User: The target is DhaM, the phosphotransferase subunit of the PTS-dependent dihydroxyacetone kinase from Lactococcus lactis subsp. lactis.

Target sequence: MTYGIVIVSHSPEIASGLKKLIREVAKNISLTAIGGLENGEIGTSFDRVMNAIEENEADNLLTFFDLGSARMNLDLVSEMTDKELTIFNVPLIEGAYTASALLEAGATFEAIKEQLEKMLIEK

Starting nanobody binder, numbered sequentially along the chain: QLQLVESGGGLVQAGGSLRLSCTASGSTKVMGWFRQGPGKEREFVAYIVVSSGSIYYADSVKGRFTISRDNAKNTLYLQMNSLKSEDTAVYYCAAVGIPRGSRPVWGKGTRVTVSS

This is the structural model for those sequences.
């Protein structure tokens, strides 16, 4: 079983910045980040989210998003991909960073999930 | 492999109704409708999970559009009521087949034009 991280933001700059931050502590994980519309405007695109999920090398994806409306595209993609998606209602930066660092260190999915449960928020 | 054929597009006046159909050539896990308006990205409209019957709508169409499926005919429908000019788009049927591929299959699309 392979595990990877996917980041979905309404902002291209948030997505790219967070990916760069995570790579400082998690150089070897499968990580994809997508933000904004194809034209660079703020928003989320089903096609871009779908591509980010399918292009991630891992089969089991821990997914993180910034605003609740991005959740809809993740839910839809979850129904349309062969991959197993887990969508976490946690703060984007803290959640994705913690999960990525633990995954890099070799933590199990269950251990990562347990840590993220301490961060759950209403989104 | 899995193929989708849409029909039912056309020209309609604002406030009017139109019914779209999409026939799948094989078994599907999920079927849905997307649309792409002039100069815009393709956006979600509605989908149905075949096994559970669960139905989801974009906020912009809730209360006006109804998605349904005829299991015997492998056909997805979209009943569009109270049409507005902003509903003008090419409407695409999308589906994930069984056994499942890694990406959705798309139809060629059917054009809907809503005139004022």
């Amino acid at each position: 079983m392979t595990y990877g991280i996917v980041i979905v933001s309404h902002s291209p700059e948030i997505a790219s910045g967070l990916k760069k931050l995570i790579r400082e502590v998690a150089k070897n994980i499968s990580l994809t980040a997508i933000g904004g519309l194809e034209n660079g405007e703020i928003g989320t695109s089903f096609d871009r989210v779908m591509n980010a999920i399918e292009e991630n090398e891992a089969d089991n994806l821990l997914t993180f998003f910034d605003l609740g409306s991005a959740r809809m595209n993740l839910d839809l993609v979850s129904e349309m991909t062969d991959k197993e998606l887990t969508i976490f209602n946690v703060p984007l930066i803290e959640g994705a960073y913690t999960a990525s660092a633990l995954l890099e260190a070799g933590a199990t999915f269950e251990a990562i999930k347990e840590q993220l449960e301490k961060m759950l928020i209403e989104k | 492999q899995l193929q989708l054929v849409e029909s039912g597009g056309g020209l309609v006046q604002a406030g009017g109704s139109l019914r779209l159909s999409c026939t799948a050539s094989g078994s599907t896990k999920v079927m849905g409708w997307f649309r792409q308006g002039p100069g815009k990205e393709r956006e979600f409209v509605a989908y149905i999970v075949v096994s559970s019957g669960s139905i989801y709508y974009a906020d912009s169409v809730k209360g006006r559009f109804t998605i349904s499926r005829d299991n015997a005919k492998n056909t997805l429908y979209l009943q569009m009521n109270s049409l507005k000019s902003e509903d003008t788009a090419v409407y695409y049927c999308a589906a994930v087949g069984i056994p499942r591929g890694s990406r959705p299959v798309w139809g060629k699309g059917t054009r809907v034009t809503v005139s004022s």

All structures and binding outcomes here are computed predictions, not assay results.

Does Ser54Glu + Ser102Ala weaken the binder's interaction with the target?

Advisor: These serines lie in the binder's CDR2 and CDR3 loops, and their contacts are unknown because the starting design has no reliable placement on the target. The predicted interaction does weaken slightly. The mutant cannot be placed either, so no contact explains the change. The starting design remains the running best.

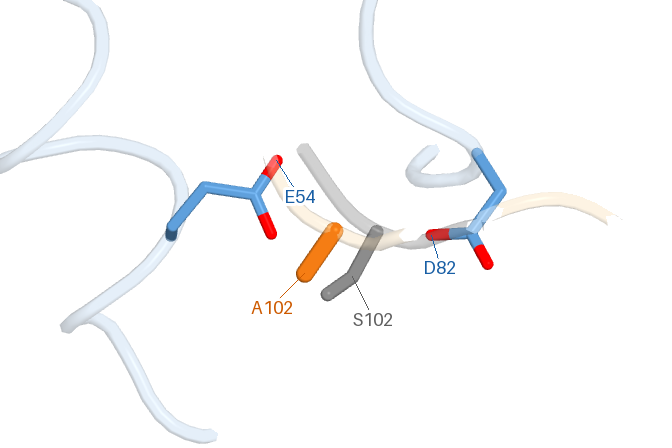
Ser102Ala is shown with target Glu54 and Asp82, with the old side chain gray, the new one orange and target residues blue. Here and below, any dashes link polar atoms that lie close in one sampled model; the text counts only contacts that most of the models share.

User: Does Arg100Asp + Gly101Tyr strengthen or weaken the complex?

Advisor: Both are CDR3 positions with no assignable partners. The pair is predicted to weaken it. The binding geometry stays uncertain, and the effect of reversing a charge cannot be separated from that of replacing a flexible glycine. Neither substitution is kept.

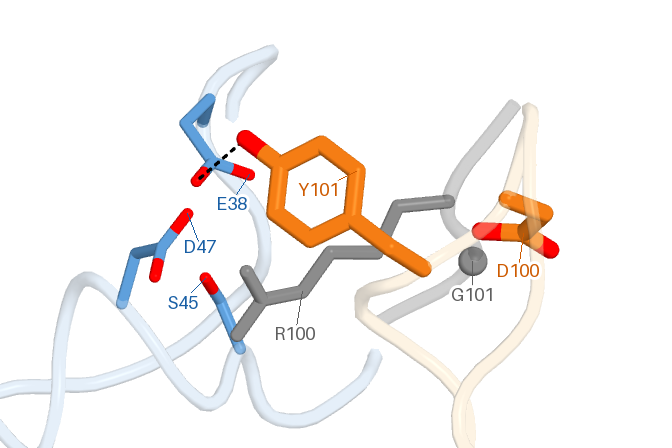
Arg100Asp + Gly101Tyr is shown with target Glu38, Ser45 and Asp47, with the old binder overlaid on the new pose.

User: If we swap in Val96Lys + Arg103Gly, does the binder hold on any differently?

Advisor: These CDR3 residues also lack dependable contacts beforehand. The mutant is predicted to hold on far better, and it now adopts a defined position. Lys96 rests against target Met80 and forms a salt bridge with target Asp82, while Gly103 only grazes Met80. Lysine probably suits this spot because its hydrocarbon stem can cover the methionine while its charged tip reaches the aspartate, though this pair alone cannot apportion credit. Both substitutions enter the running best.

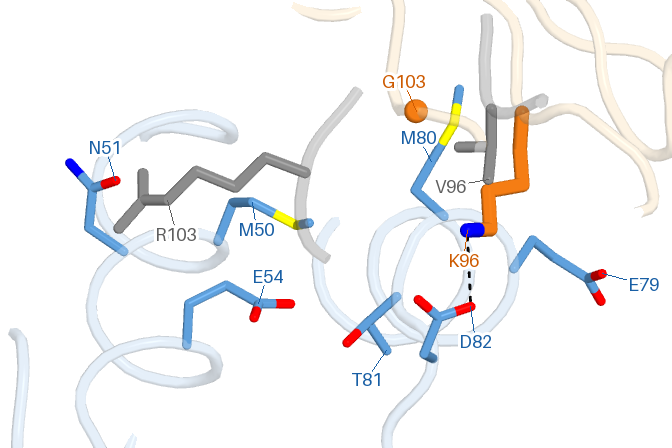
Val96Lys + Arg103Gly is shown with target residues including Met50, Met80 and Asp82.

User: Does Lys29Arg + Val49Ile weaken the interaction?

Advisor: Lys29 in CDR1 has no steady partner, and Val49 in CDR2 touches target Glu79. The predicted interaction is essentially unaffected. Arg29 hydrogen-bonds to the backbone of target Glu79 and Thr81, Ile49 still meets Glu79, and binder Val30 gains contact with target Met80. Exposed hydrogen bonds may add little because they replace bonds to water. The pair is not kept.

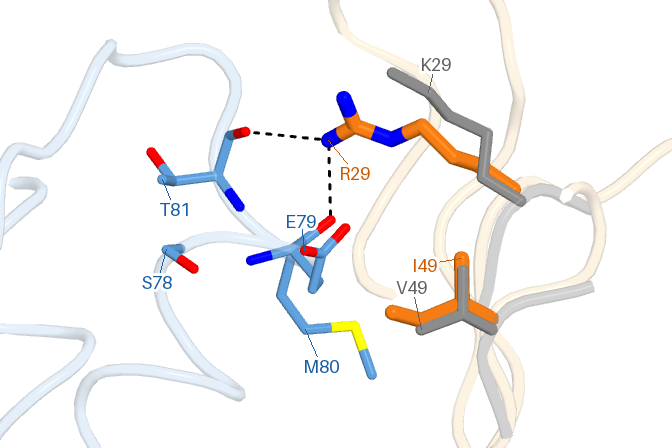
Lys29Arg + Val49Ile is shown with target Ser78, Glu79, Met80 and Thr81.

User: Does Pro104Ile strengthen or weaken the complex?

Advisor: Pro104, late in CDR3, lies against target Met50 and Met80. The substitution is predicted to do neither. Ile104 keeps both partners and adds target Phe46. Binder Val30 and Phe34 gain contact with target Met80, but binder Phe44 loses target Met72, and binder Arg100 trades its hydrogen bond to target Asp82 for a salt bridge with Asp59. Gains and losses may cancel, and proline stays.

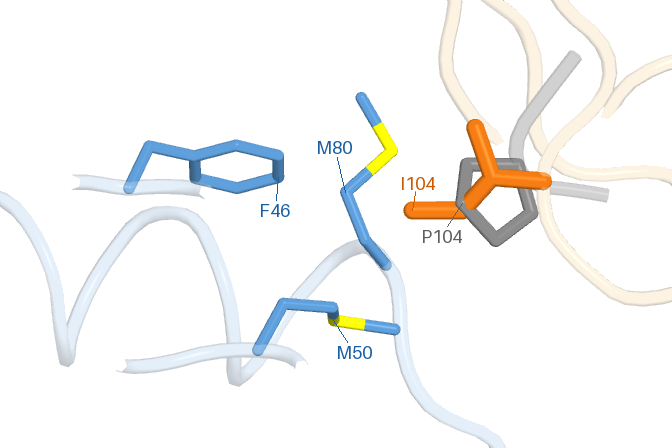
Pro104Ile is shown with target Phe46, Met50 and Met80.

User: With Lys96Val, does the binder hold on any differently?

Advisor: Lys96 touches target Met80 and pairs with Asp82. With valine restored, the predicted hold is far weaker. Val96 still reaches Met80 but cannot form the salt bridge. Binder Arg100 and Gly101 lose their hydrogen bonds to Asp82, with Arg100 shifting to target Met80 and Thr81, and binder Pro104 leaves target Met50. This isolates the lysine's importance and suggests that its salt bridge positions the surrounding loop. Lys96 stays.

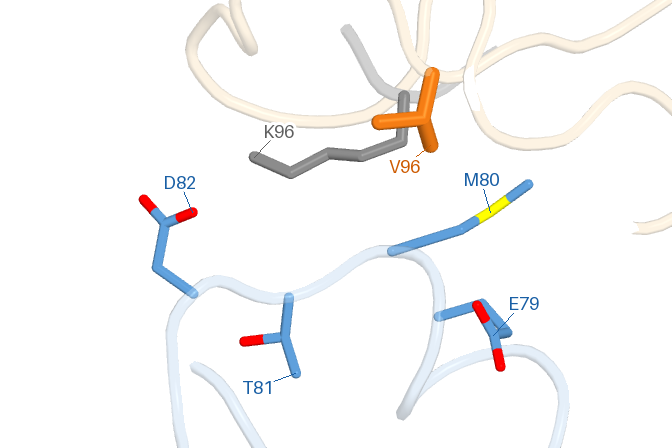
Lys96Val is shown with target Glu79, Met80, Thr81 and Asp82.

User: Does Ala95Ile weaken the interaction?

Advisor: Ala95, at the base of CDR3, just brushes target Met80. No, the predicted interaction tightens slightly. Ile95 has no persistent target contact itself, but binder Lys29 gains a hydrogen bond to the backbone of target Glu79, and binder Val30 settles against Met80. The larger side chain may act indirectly by adjusting how CDR1 sits. Ile95 joins the running best.

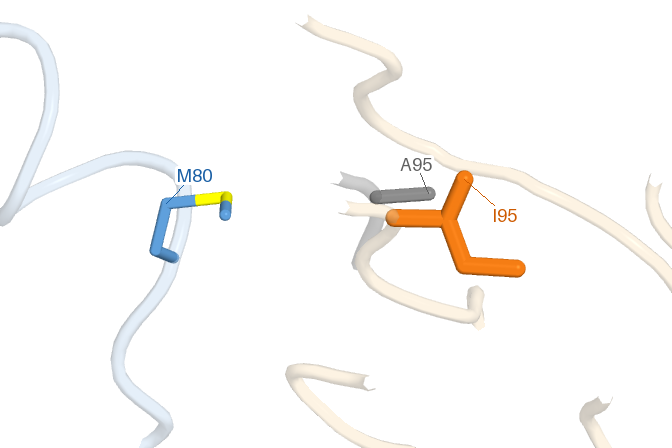
Ala95Ile is shown with target Met80.

User: Does Val30His strengthen or weaken the complex?

Advisor: Val30 in CDR1 sits against Glu79 and Met80 at the end of a target helix. Histidine greatly weakens the modelled complex, leaving no trustworthy binding arrangement. Its larger, polar ring probably fits poorly in a space suited to valine. Val30 is retained.

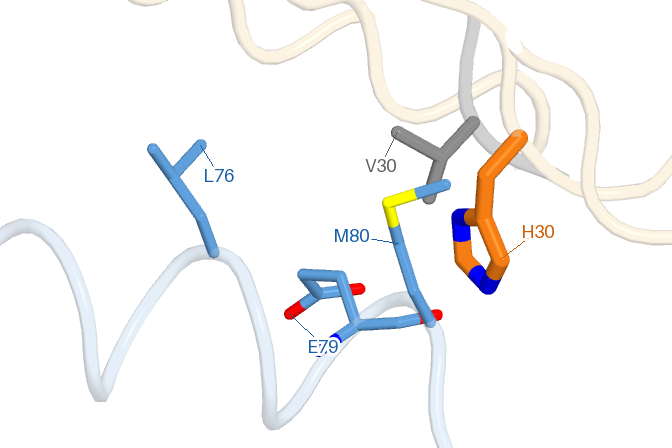
Val30His is shown with target Leu76, Glu79 and Met80.

User: If we swap in Lys96Asn, does the hold change?

Advisor: Lys96 engages target Met80 and Asp82 in the running best. With asparagine, the binder is predicted to lose much of its hold, and its position becomes uncertain. Asparagine is shorter and neutral, so polarity alone seems unable to replace lysine's reach and charge. The mutant is set aside.

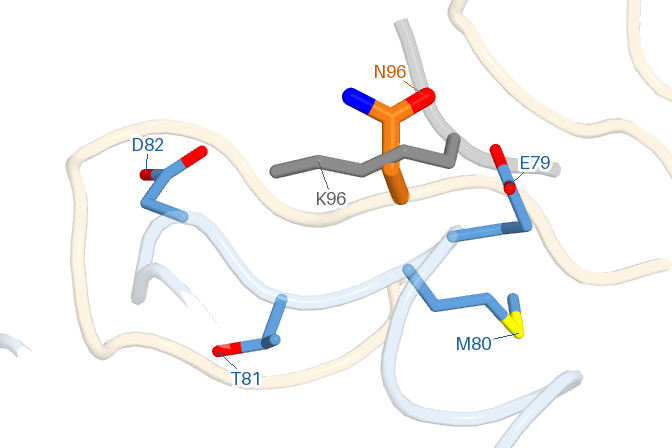
Lys96Asn is shown with target Glu79, Met80, Thr81 and Asp82.

User: Does Lys96Ile, replacing that same link to target Met80 and Asp82, weaken the interaction?

Advisor: Yes, the computed interaction is far weaker, with no reliable placement. Isoleucine could in principle cover a methionine, but like valine it offers nothing to the aspartate. Hydrophobic bulk appears insufficient, and the running best is unchanged.

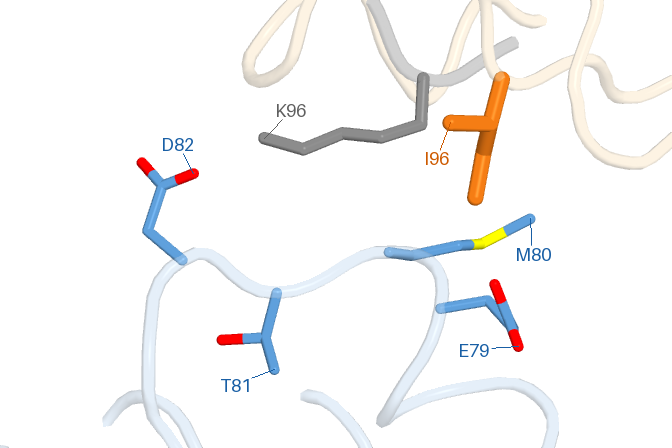
Lys96Ile is shown with target Glu79, Met80, Thr81 and Asp82.

User: Does Lys96Ile + Arg100Lys strengthen or weaken the complex?

Advisor: Alongside Lys96's contacts with target Met80 and Asp82, binder Arg100 lies against Asp82 and hydrogen-bonds to its backbone. The pair greatly weakens the predicted complex, and no contacts can be assigned with confidence. A lysine at 100 evidently does not make up for the one lost at 96. Since Lys96Ile alone is so damaging, the effect of Arg100Lys itself is unclear. Neither is kept.

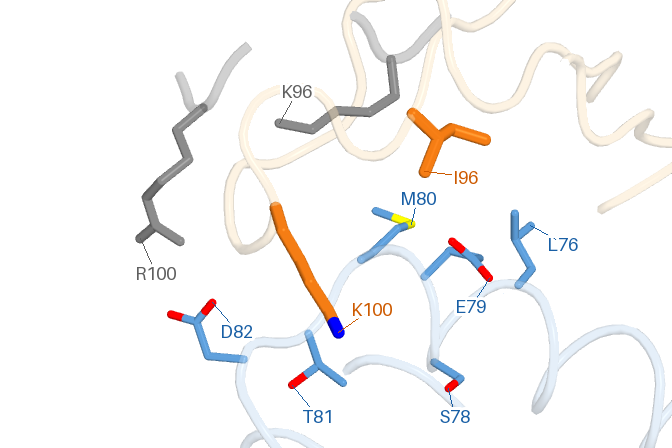
Lys96Ile + Arg100Lys is shown with target Leu76 and Ser78 through Asp82, with the old binder overlaid on the new pose.

User: With Val49Ile alone, does the binder hold on any differently?

Advisor: Val49 in CDR2 leans on target Glu79. Yes, the mutant is expected to hold on better. Ile49 has the same partner, so the contacts do not explain the gain, though an extra carbon may fit more snugly along the glutamate's stem. The earlier neutral mutant containing Ile49 also had Arg29 and lacked Ile95, and either difference could matter. Ile49 enters the running best.

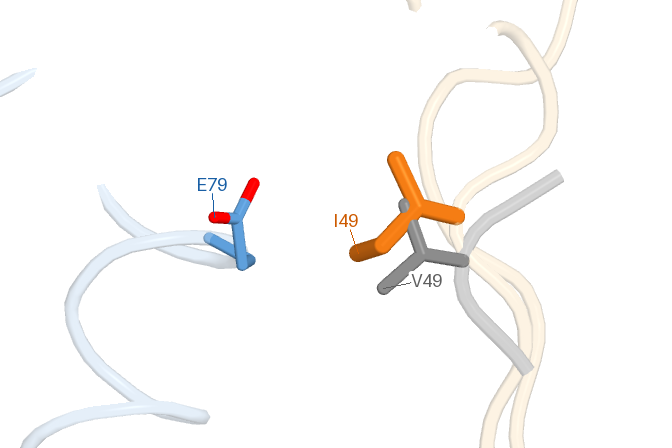
Val49Ile is shown with target Glu79.

User: Does Lys96Gly weaken the interaction?

Advisor: Lys96 still lies across target Met80 and bridges to Asp82. Yes, predicted binding falls sharply, and the binder has no well-defined position. Glycine removes the side chain behind both contacts and may loosen CDR3. The loss of a long, positively charged side chain is the likely common cause for every replacement here. Lysine stays.

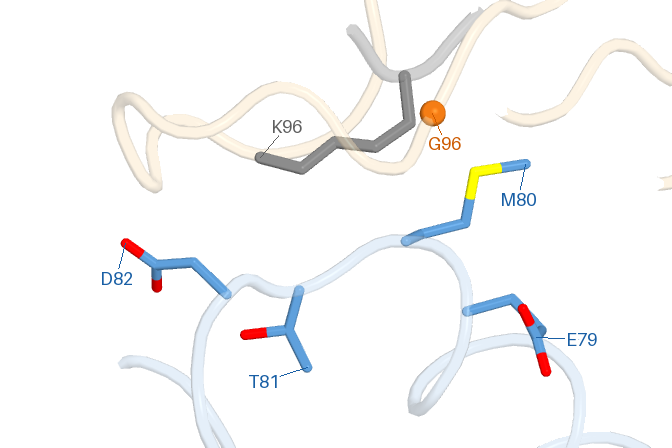
Lys96Gly is shown with target Glu79, Met80, Thr81 and Asp82.

User: Does Ile98Val strengthen or weaken the complex?

Advisor: Ile98 is in CDR3 but makes no lasting contact with the target. The modelled complex is about as strong as before. Val98 finds no partner either, so trimming one carbon probably leaves the interface undisturbed. The running best keeps Ile98.

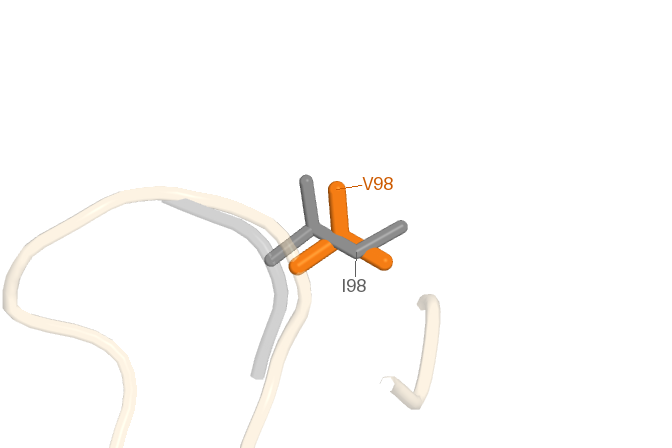
Ile98Val is shown, with no target residue near enough to draw.

User: If we swap in Val30Ile, does the hold change?

Advisor: Val30 nestles against target Glu79 and Met80. Yes, the predicted hold is weaker. Ile30 keeps both partners, but binder Ile49 loses Glu79 and binder Phe44 loses target Met72. Binder Arg42 gains contact with target Asp47, and binder Arg100 forms a salt bridge with target Glu84, apparently without compensating. Even one extra carbon may push the binder out of its close fit. Valine stays.

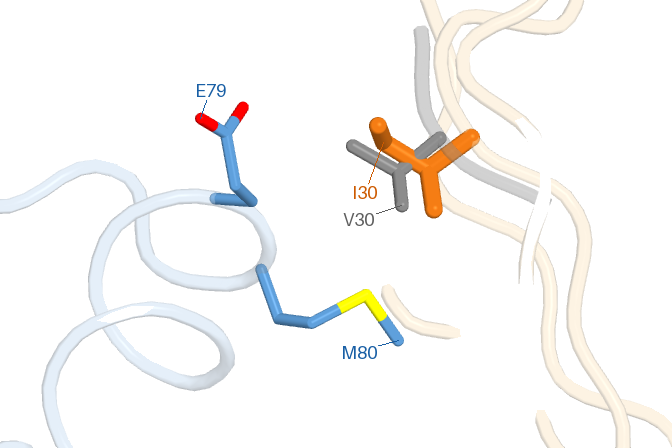
Val30Ile is shown with target Glu79 and Met80.

User: Does Val30Thr + Tyr47Glu weaken the interaction?

Advisor: Val30 meets target Glu79 and Met80, while Tyr47, at the edge of CDR2, covers target Leu76. Yes, the predicted interaction is far weaker, and the mutant cannot be reliably placed. Threonine adds polarity at a packing position, and glutamate replaces an aromatic ring with a negative charge near target Asp75 and Glu79. Either or both could be responsible, and neither is kept.

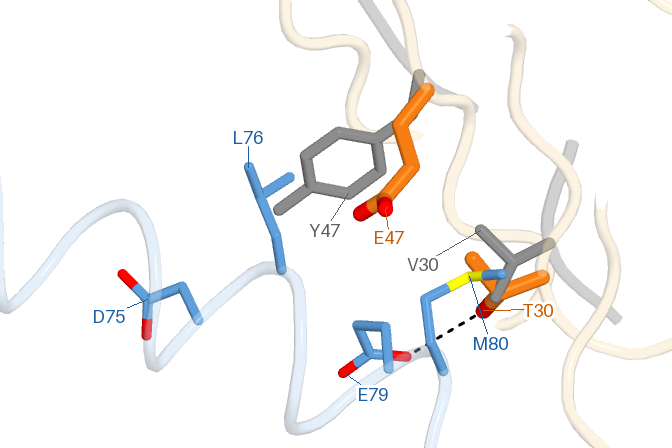
Val30Thr + Tyr47Glu is shown with target Asp75, Leu76, Glu79 and Met80.

User: Which design is best overall?

Advisor: It carries Val49Ile + Ala95Ile + Val96Lys + Arg103Gly. It is predicted to bind far better than the starting design, with a confidently modelled interface.

Final sequence: QLQLVESGGGLVQAGGSLRLSCTASGSTKVMGWFRQGPGKEREFVAYIIVSSGSIYYADSVKGRFTISRDNAKNTLYLQMNSLKSEDTAVYYCAIKGIPRGSGPVWGKGTRVTVSS

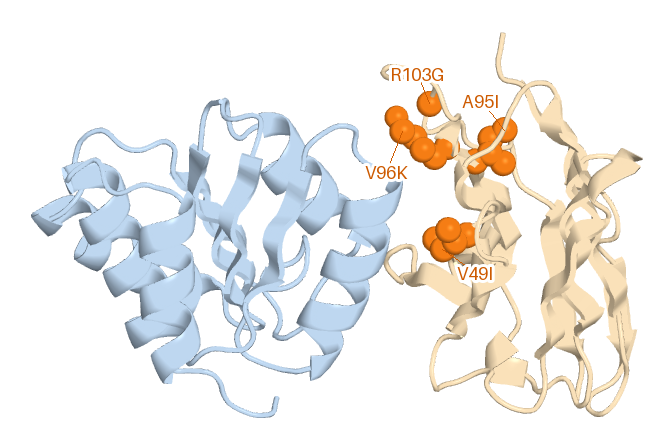
The whole final complex is shown with the target pale blue, the binder pale orange and side chains that differ from the start as orange spheres.

User: What does this target want from a binder?

Advisor: The predictions favor a close fit around target Glu79, Met80 and Asp82, where a helix gives way to a loop. The clearest preference is lysine at binder position 96, which combines packing against Met80 with a salt bridge to Asp82. Binder Arg100 and the Gly101 backbone add hydrogen bonds to Asp82, and binder Lys29 bonds to the Glu79 backbone. Nonpolar side chains need the appropriate size: compact valine at 30, the larger isoleucine at 49 and, for a slight and probably indirect benefit, isoleucine at 95.

The modelled interface also covers a hydrophobic patch of target Phe46, Met50, Met72 and Leu76, using binder Phe34, Phe44, Tyr47, Pro104 and Trp106. Nearby, binder Arg42 pairs with target Asp47, and binder Glu41 hydrogen-bonds to target Ser45 and the Glu38 backbone, despite that glutamate's like charge. Most of these positions are not varied individually, so their preferences are less certain.

The predictions argue against shorter, uncharged residues at 96, extra bulk at 30, and the combination of threonine at 30 with an acid at 47. They favor preserving the central fit over simply adding contacts, which can leave predicted binding unchanged or weaker when existing packing is lost.